Nanobody substitutions against a methyltransferase DNA binding domain protein

The target is Methylated-DNA-[protein]-cysteine S-methyltransferase DNA binding domain-containing protein.

Target sequence: MVLHTDFAGIKTGTTMYIGSPGTIANYISRIPMGEVRSIERMRNELARKNEAQATCPVTTAIYLKVVAEVALSDLAEGKSSAQVVPFWRVIEPNSKIAKKLSCDSQVIEHYRLLERADPA

Starting nanobody, numbered sequentially along the chain: ELQLVESGGGLVQAGGSLTVSCAASGRSIRNYDMGWSRQAPGKERELVAVITSGGRTKYADTVKGRFTISRDNAKNTLYLQMNSLKPEDTAMYYCAAFGLRRRPKVYWGQGTQVTVSG

A model of the two together, with the target as the first chain:
Amino acid sequence: MVLHTDFAGIKTGTTMYIGSPGTIANYISRIPMGEVRSIERMRNELARKNEAQATCPVTTAIYLKVVAEVALSDLAEGKSSAQVVPFWRVIEPNSKIAKKLSCDSQVIEHYRLLERADPA
Amino acid sequence: ELQLVESGGGLVQAGGSLTVSCAASGRSIRNYDMGWSRQAPGKERELVAVITSGGRTKYADTVKGRFTISRDNAKNTLYLQMNSLKPEDTAMYYCAAFGLRRRPKVYWGQGTQVTVSG
């Protein structure tokens, strides 16, 4: 998709990838335990993978929230942290999106801290 | 309902040590991951230590090597031993229980103030 007007800091003439919640979930699921990726890095890597210059920041945020809420629902049903999409590897504990989730943002910090590889 | 009450806060000199405790009631903490968070005025709450139900511990870089979290499931109590205290450790310290079943939820205590002078 080619952007015909400036939008969300993305300039006119930019090719834009508009993924899906499934695309976001697949990306996050491939992040190794103990590693994190910024939302900006995720957006850039998704754009490159799909031969686009950018991703839409608005739809990316919407889809990321959907992915996180599905994972939170799965946790609530008794699945382990190893069985859900590990949204804490992209969503930062004090970010705007973390504050809109249906969980305490300290849940994100909890999972991130538990996954750190460093010293026993 | 799980309830958490912190105690043991106070005024301590820089370089000193202090232990804070968290007494749990209403439910056993045995199956909860537990943690300590702290919040200084005007700052975001920071998770500084966690201990899993199985006893594995992790620490934020800001306190690593100085703080030790422990639990006593029989006494239904969580502890934080704080050594080599610095003025920047001054904060309200909150006990946390991470309830992951039925909905990811954090049970919080009311906090205990730790003030490091000097």

Every structure and outcome here is a computed prediction, and no binding has been measured.

Step 1 makes two substitutions in the binder's CDR3, Phe98Ala and Pro104Ser. Phe98 lies against the target's helical residues Gln106 and His110, and Pro104 rests on target Leu72, Leu75, Ala76 and Val107. The pair is predicted to be strongly deleterious, so the starting design remains the template, the running best on which each step builds. The variant cannot be placed reliably on the target. Removing two rings probably costs nonpolar contact, though their shares cannot be separated.

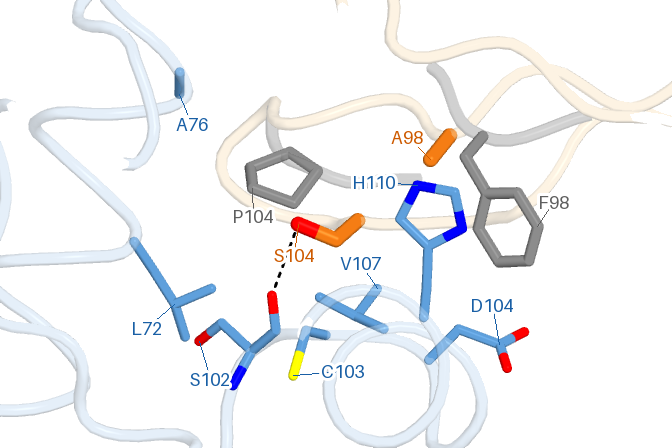
Phe98Ala and Pro104Ser, with old side chains in gray, new ones in orange, and target residues including Leu72, Ala76, Val107 and His110 in blue. These views use one predicted model apiece and draw its polar contacts as dashes; the description keeps to bonds found in a majority of the models.

Step 2 combines Asp33Thr in CDR1 with Arg103Tyr in CDR3. Asp33 touches and hydrogen bonds to target His110, while Arg103 bonds to the backbone of target Ser102. The predicted effect is neutral, and the template is kept. Thr33 only grazes target His110 and Leu114, and Tyr103 brushes target Ala76. Both hydrogen bonds disappear at no net cost, which suggests that neither is essential.

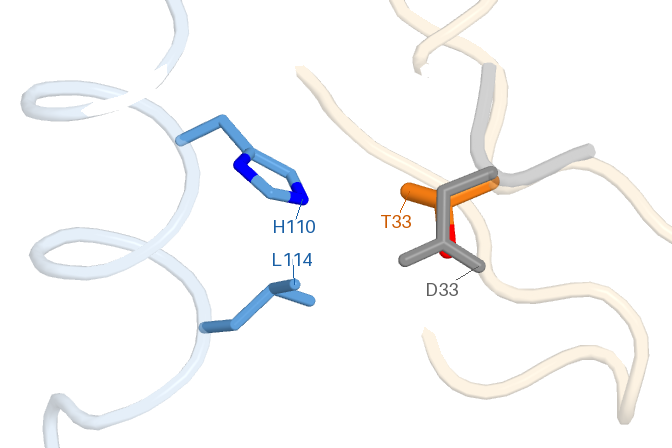
Asp33Thr beside target His110 and Leu114.

Step 3 pairs Lys58Asn in CDR2 with Phe98Gln. Lys58 lies across target Leu113 and Leu114 and hydrogen bonds to the backbone of target Arg116, and Phe98 covers target Gln106 and His110. This combination is predicted to be strongly deleterious and is dropped. No dependable pose emerges. Asparagine may be too short to match the lysine's reach, and glutamine lacks an aromatic face, so either could be responsible.

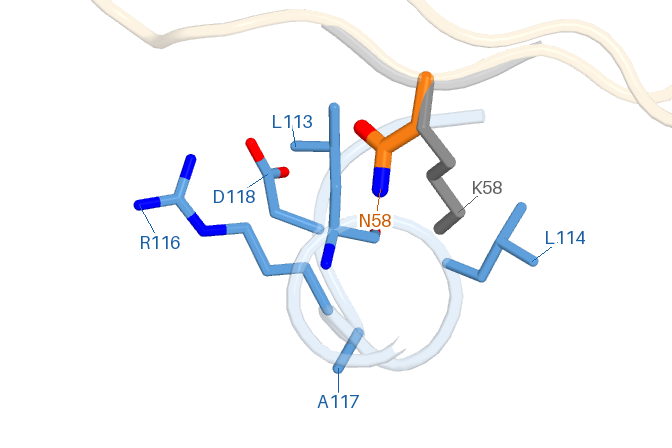
Lys58Asn, laid onto the template's pose, near target Leu113, Leu114, Arg116 and Asp118.

Step 4 introduces Phe98Val and Val106Tyr in CDR3. The binder's Val106 sits on the target's loop residue Asp104, close to where Phe98 meets target Gln106 and His110. A strongly deleterious effect is predicted, and the template stands. The binding geometry becomes uncertain, leaving no new contacts to read. Loss of the phenyl ring, crowding by the tyrosine, or both could explain this.

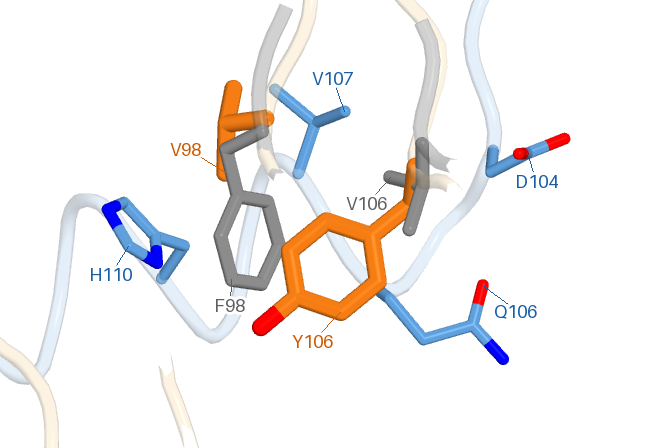
Phe98Val and Val106Tyr with target Asp104, Gln106, Val107 and His110.

Step 5 is the single substitution Arg103Gly, at the CDR3 residue that hydrogen bonds to the backbone of target Ser102. It is predicted to be beneficial, and the variant becomes the template. Gly103 makes only glancing contact with target Ala76, so direct contacts do not explain the gain. Glycine may let the loop bend in a way that larger residues resist.

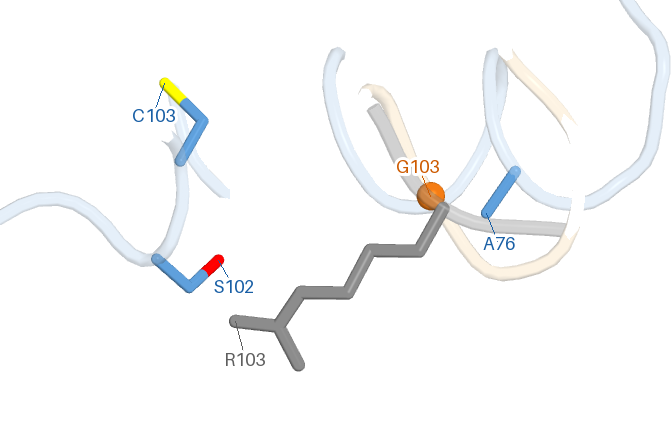
Arg103Gly near target Ala76, Ser102 and Cys103.

Step 6 makes Val50Ile in CDR2 and Pro104Gly in CDR3. Val50 touches target Leu113 and Leu114, and Pro104 now rests on target Leu72, Leu75 and Val107. Together they are predicted to be beneficial, and both are carried forward. Ile50, one carbon larger, keeps both leucines and also reaches target His110. Gly104 forms a main-chain hydrogen bond with the backbone of target Asp104. Nearby, binder Leu100 gains contact with target Val107, and binder Arg101 settles against target Gly78 and bonds to its backbone. The loop seems to reseat once the rigid proline is gone, but neither substitution can be credited alone.

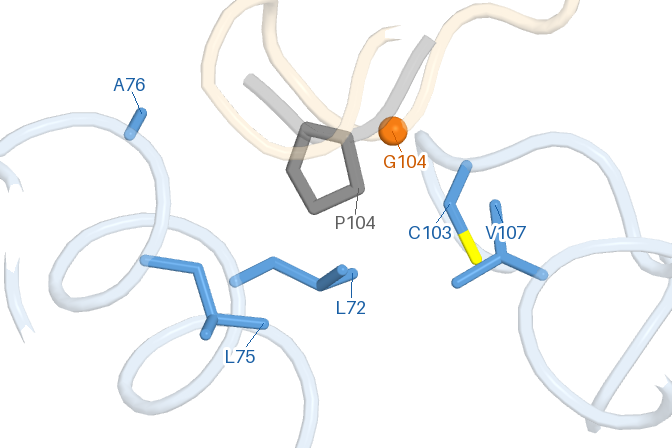
Pro104Gly among target Leu72, Leu75, Ala76, Cys103 and Val107.

Step 7 tests Arg101Pro, replacing the CDR3 residue that leans on target Gly78 and hydrogen bonds to its backbone. The substitution is predicted to be deleterious and is not kept. Pro101 still touches Gly78 but makes no hydrogen bond, and binder Leu100 comes away from target Val107 and Tyr111. Proline's restricted backbone probably pulls its neighbour off that hydrophobic surface.

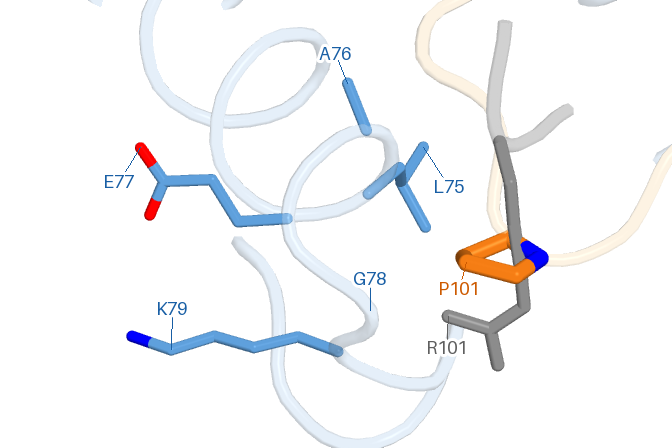
Arg101Pro beside the target stretch from Leu75 to Lys79.

Step 8 joins Tyr59His in CDR2 to Gly103Ile in CDR3. Both old residues make only faint contact, Tyr59 with target Leu113 and Arg116, and Gly103 with target Ala76, Ser102 and Cys103. The result is predicted to be strongly deleterious, leaving the template as it is. His59 skims Leu113 and Ile103 presses on target Leu75, but binder Leu100 loses target Val107, His110 and Tyr111. A branched residue at 103 may reshape the loop at the expense of that packing, although the histidine could also contribute.

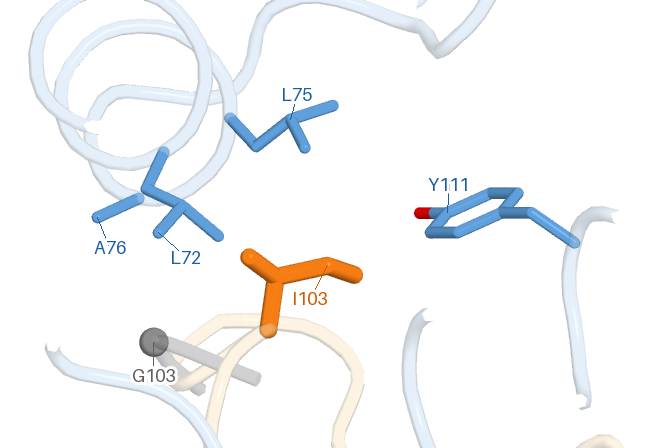
Gly103Ile, with the old binder laid onto the new pose, near target Leu72, Leu75, Ala76 and Tyr111.

Step 9 places two isoleucines in CDR3, Arg101Ile and Gly104Ile. Arg101 contacts and hydrogen bonds to target Gly78, and Gly104 pairs its backbone with that of target Asp104. The variant is predicted to be deleterious and is set aside. Ile101 hardly reaches target Ala76, while Ile104 lies against target Leu72 and Cys103 without the backbone bond. Binder Leu100 again loses target Val107, His110 and Tyr111. The added nonpolar contact apparently does not repay the disturbance to the loop.

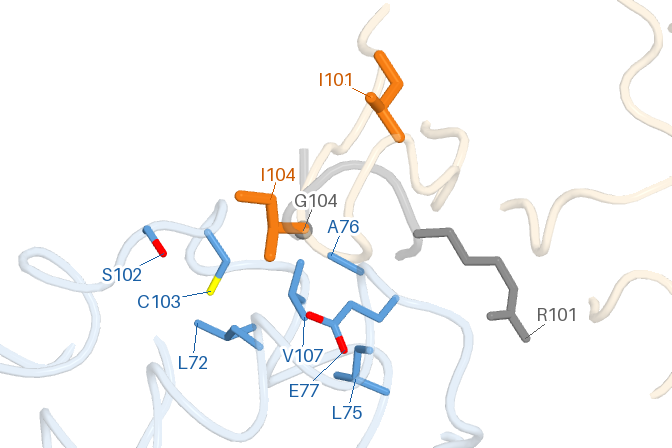
Arg101Ile and Gly104Ile with target residues including Leu72, Ala76, Cys103 and Val107.

Step 10 makes Arg101Phe and Val106His, changing the binder residues that sit on target Gly78 and Asp104, respectively. These are predicted to be strongly deleterious together, and neither is retained. Phe101 only brushes target Leu75, Ala76 and Gly78, and His106 lies on target Gln106. The binder's framework Trp108 loses its hydrogen bond to target Asp104, and binder Leu100 loses target Val107. Both anchoring sites seem to loosen, with the cost of each unknown.

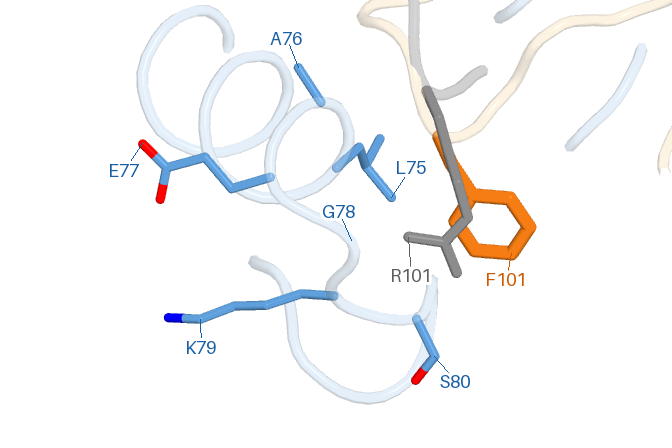
Arg101Phe beside the target stretch from Leu75 to Ser80.

Step 11 is Tyr59Met, at a CDR2 position that just reaches target Leu113 and Arg116. It is predicted to be neutral, so the template keeps its tyrosine. Met59 makes the same marginal contacts, which suggests that the aromatic ring and its hydroxyl add little at this edge of the interface.

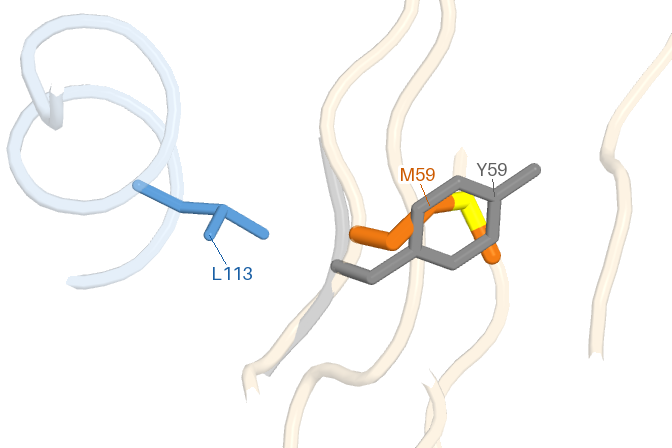
Tyr59Met near target Leu113.

Step 12 applies Phe98Thr alone, replacing the ring that covers target Gln106 and His110. A deleterious effect is predicted, and Phe98 stays. Thr98 scarcely touches His110, binder Leu100 loses target Val107 and His110, and binder Arg45 loses its backbone hydrogen bond to target Gln106. In the framework, Glu44 gains a hydrogen bond to target Asn94 and Leu47 meets target Gln106. These gains apparently cannot replace a broad aromatic surface on the helix.

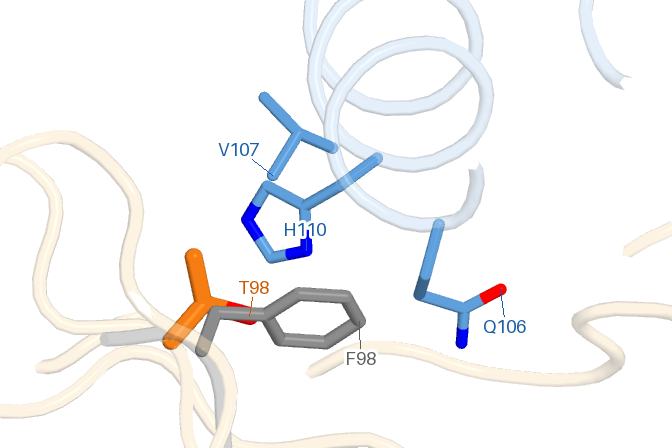
Phe98Thr facing target Gln106, Val107 and His110.

Step 13 tests Val106Lys, at the binder residue resting on target Asp104. The change is predicted to be strongly deleterious and is discarded. Although a salt bridge to the aspartate might seem available, Lys106 holds no stable contact with the target. Binder Glu44 leaves target Asn94, binder Leu47 loses its backbone bond to target Glu109, and binder Leu100 leaves target Val107. The site probably suits a compact nonpolar side chain, with a long charged one shifting the whole binder.

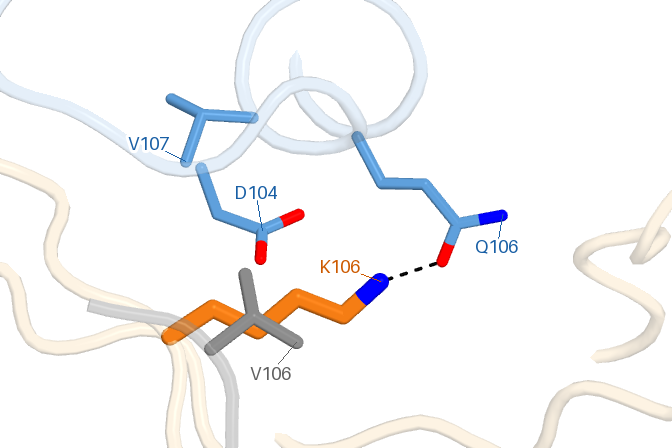
Val106Lys near target Asp104, Gln106 and Val107.

Step 14 makes Phe98Gln by itself, again at the contact with target Gln106 and His110. It is predicted to be strongly deleterious, and the template is unchanged. No reliable complex is obtained, probably because a flexible polar amide replaces the ring poorly. This substitution could therefore account for step 3, although the template differed there and the effect of Lys58Asn remains unknown.

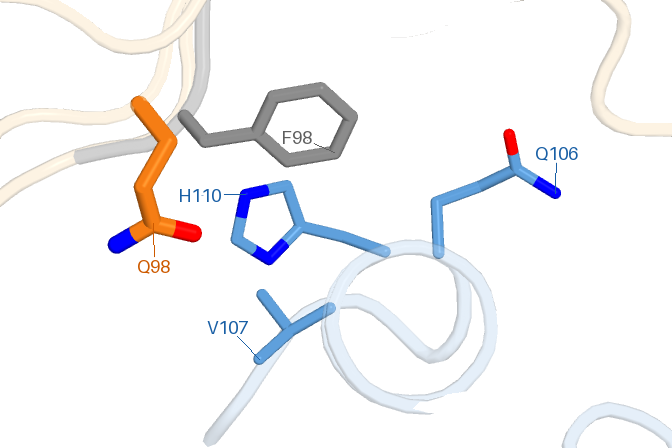
Phe98Gln, laid onto the template's pose, with target Gln106, Val107 and His110.

Step 15 combines Leu100Ile and Arg102Glu in CDR3. Leu100 lies on target Val107, His110 and Tyr111, whereas Arg102 has no persistent partner in this template. The pair is predicted to be beneficial and enters the template. Ile100 keeps Val107 and Tyr111 and trades His110 for target Leu75. Glu102 also lacks a steady partner, and binder Arg101 loses its hydrogen bond to target Gly78. Isoleucine may bridge the two helical segments better, or the charge reversal may act indirectly, but the contacts do not settle which.

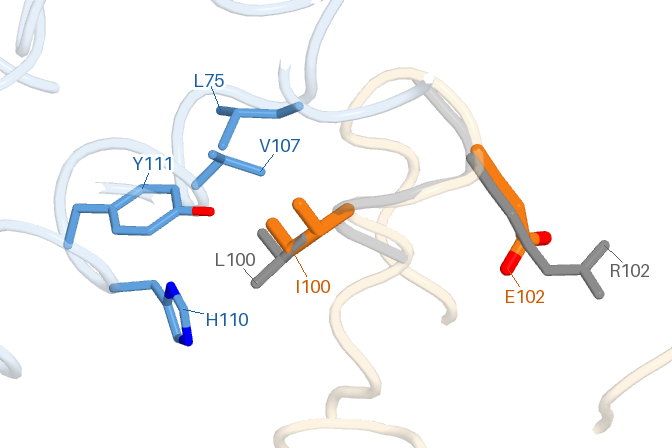
Leu100Ile and Arg102Glu with target Leu75, Val107, His110 and Tyr111.

Step 16 makes Ile100Leu and Arg101Gln. Ile100 touches target Leu75, Val107 and Tyr111, and Arg101 rests on target Gly78. The outcome is predicted to be neutral, and the template is retained. Leu100 returns to target Val107, His110 and Tyr111, while Gln101 grazes target Leu75, Ala76 and Gly78. Unless the two effects cancel, either aliphatic residue serves at 100 and arginine is dispensable at 101.

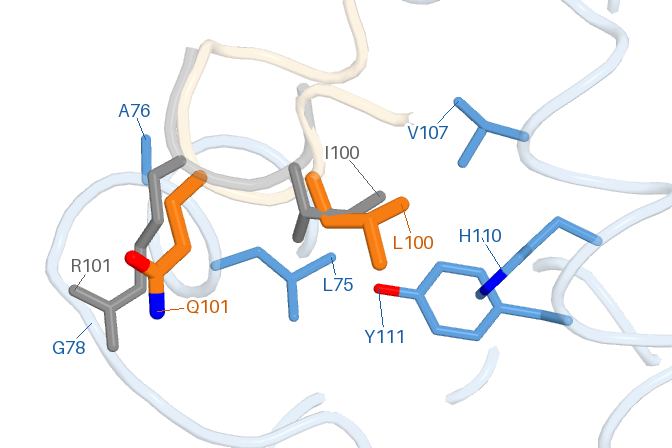
Ile100Leu and Arg101Gln with target residues including Leu75, Gly78, Val107, His110 and Tyr111.

Step 17 pairs Ile100Leu with Gly104Leu. Ile100 spans target Leu75, Val107 and Tyr111, and Gly104 bonds backbone to backbone with target Asp104. This variant is predicted to be deleterious and is not adopted. Leu100 meets target His110 and Tyr111 but misses Val107. Leu104 gives up the backbone bond for contact with target Leu72 and Leu75, and binder Glu44 gains a salt bridge to target Lys99. Since Leu100 is tolerated in step 16, bulk at 104 is the likelier cause, though it is not tested alone.

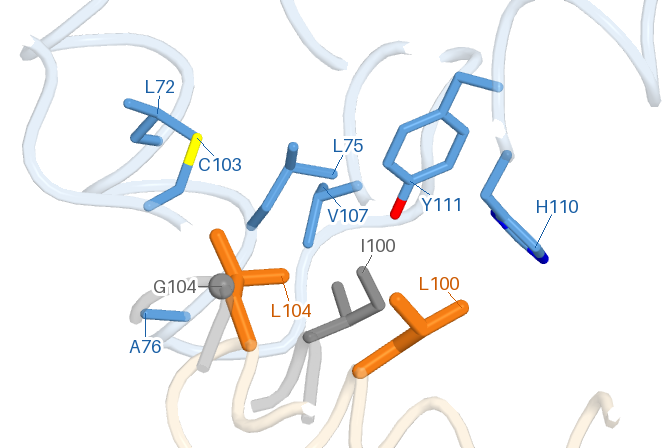
Ile100Leu and Gly104Leu with target residues including Leu72, Leu75, Val107, His110 and Tyr111.

The best design overall is the template from step 15, which carries Val50Ile, Leu100Ile, Arg102Glu, Arg103Gly and Pro104Gly. Together these are predicted to be strongly beneficial relative to the start, and the interface is modelled with confidence.

Final sequence: ELQLVESGGGLVQAGGSLTVSCAASGRSIRNYDMGWSRQAPGKERELVAIITSGGRTKYADTVKGRFTISRDNAKNTLYLQMNSLKPEDTAMYYCAAFGIREGGKVYWGQGTQVTVSG

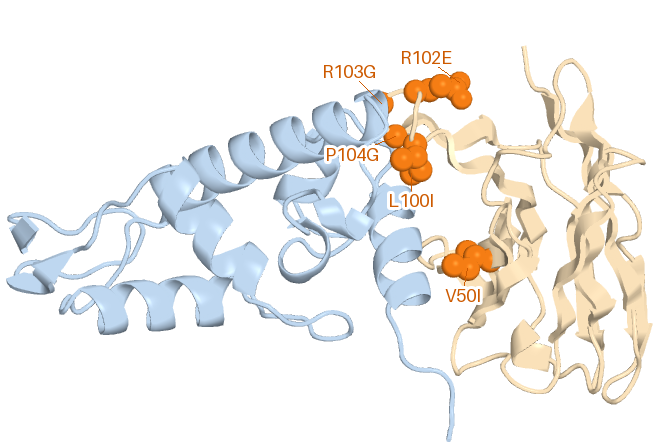
The whole final complex, with the target in pale blue, the binder in pale orange and the side chains that differ from the start as orange spheres.

The predictions favor a binder that covers the target's helical face from Gln106 to Leu114 with nonpolar side chains. The clearest preference is for phenylalanine at binder position 98, against target Gln106 and His110. Isoleucine or leucine suits position 100, over target Val107 and Tyr111, and a compact valine suits 106, on target Asp104. Binder Leu47, Ile50 and Lys58 extend the packing toward target Leu113 and Leu114. Polar contacts surround this patch, from binder Trp108 to target Asp104, Ser37 to target Gln106, Lys58 to target Asp118 and Asp61 to target Arg116, though none is tested in isolation.

In CDR3, the predictions favor glycine at 103 and 104, which appears to allow backbone pairing with target Asp104 while keeping residue 100 seated. Binder positions 33 and 59 look more tolerant, and Glu102 has no clear role in contact. The changes to avoid are small or polar replacements for Phe98, lysine and probably other large residues at 106, and proline at 101. Bulky hydrophobic residues at 101, 103 or 104 of the glycine-containing loop are also suspect, although they appear only in paired substitutions. Each of those variants parts binder residue 100 from target Val107, a contact that the predictions favor preserving.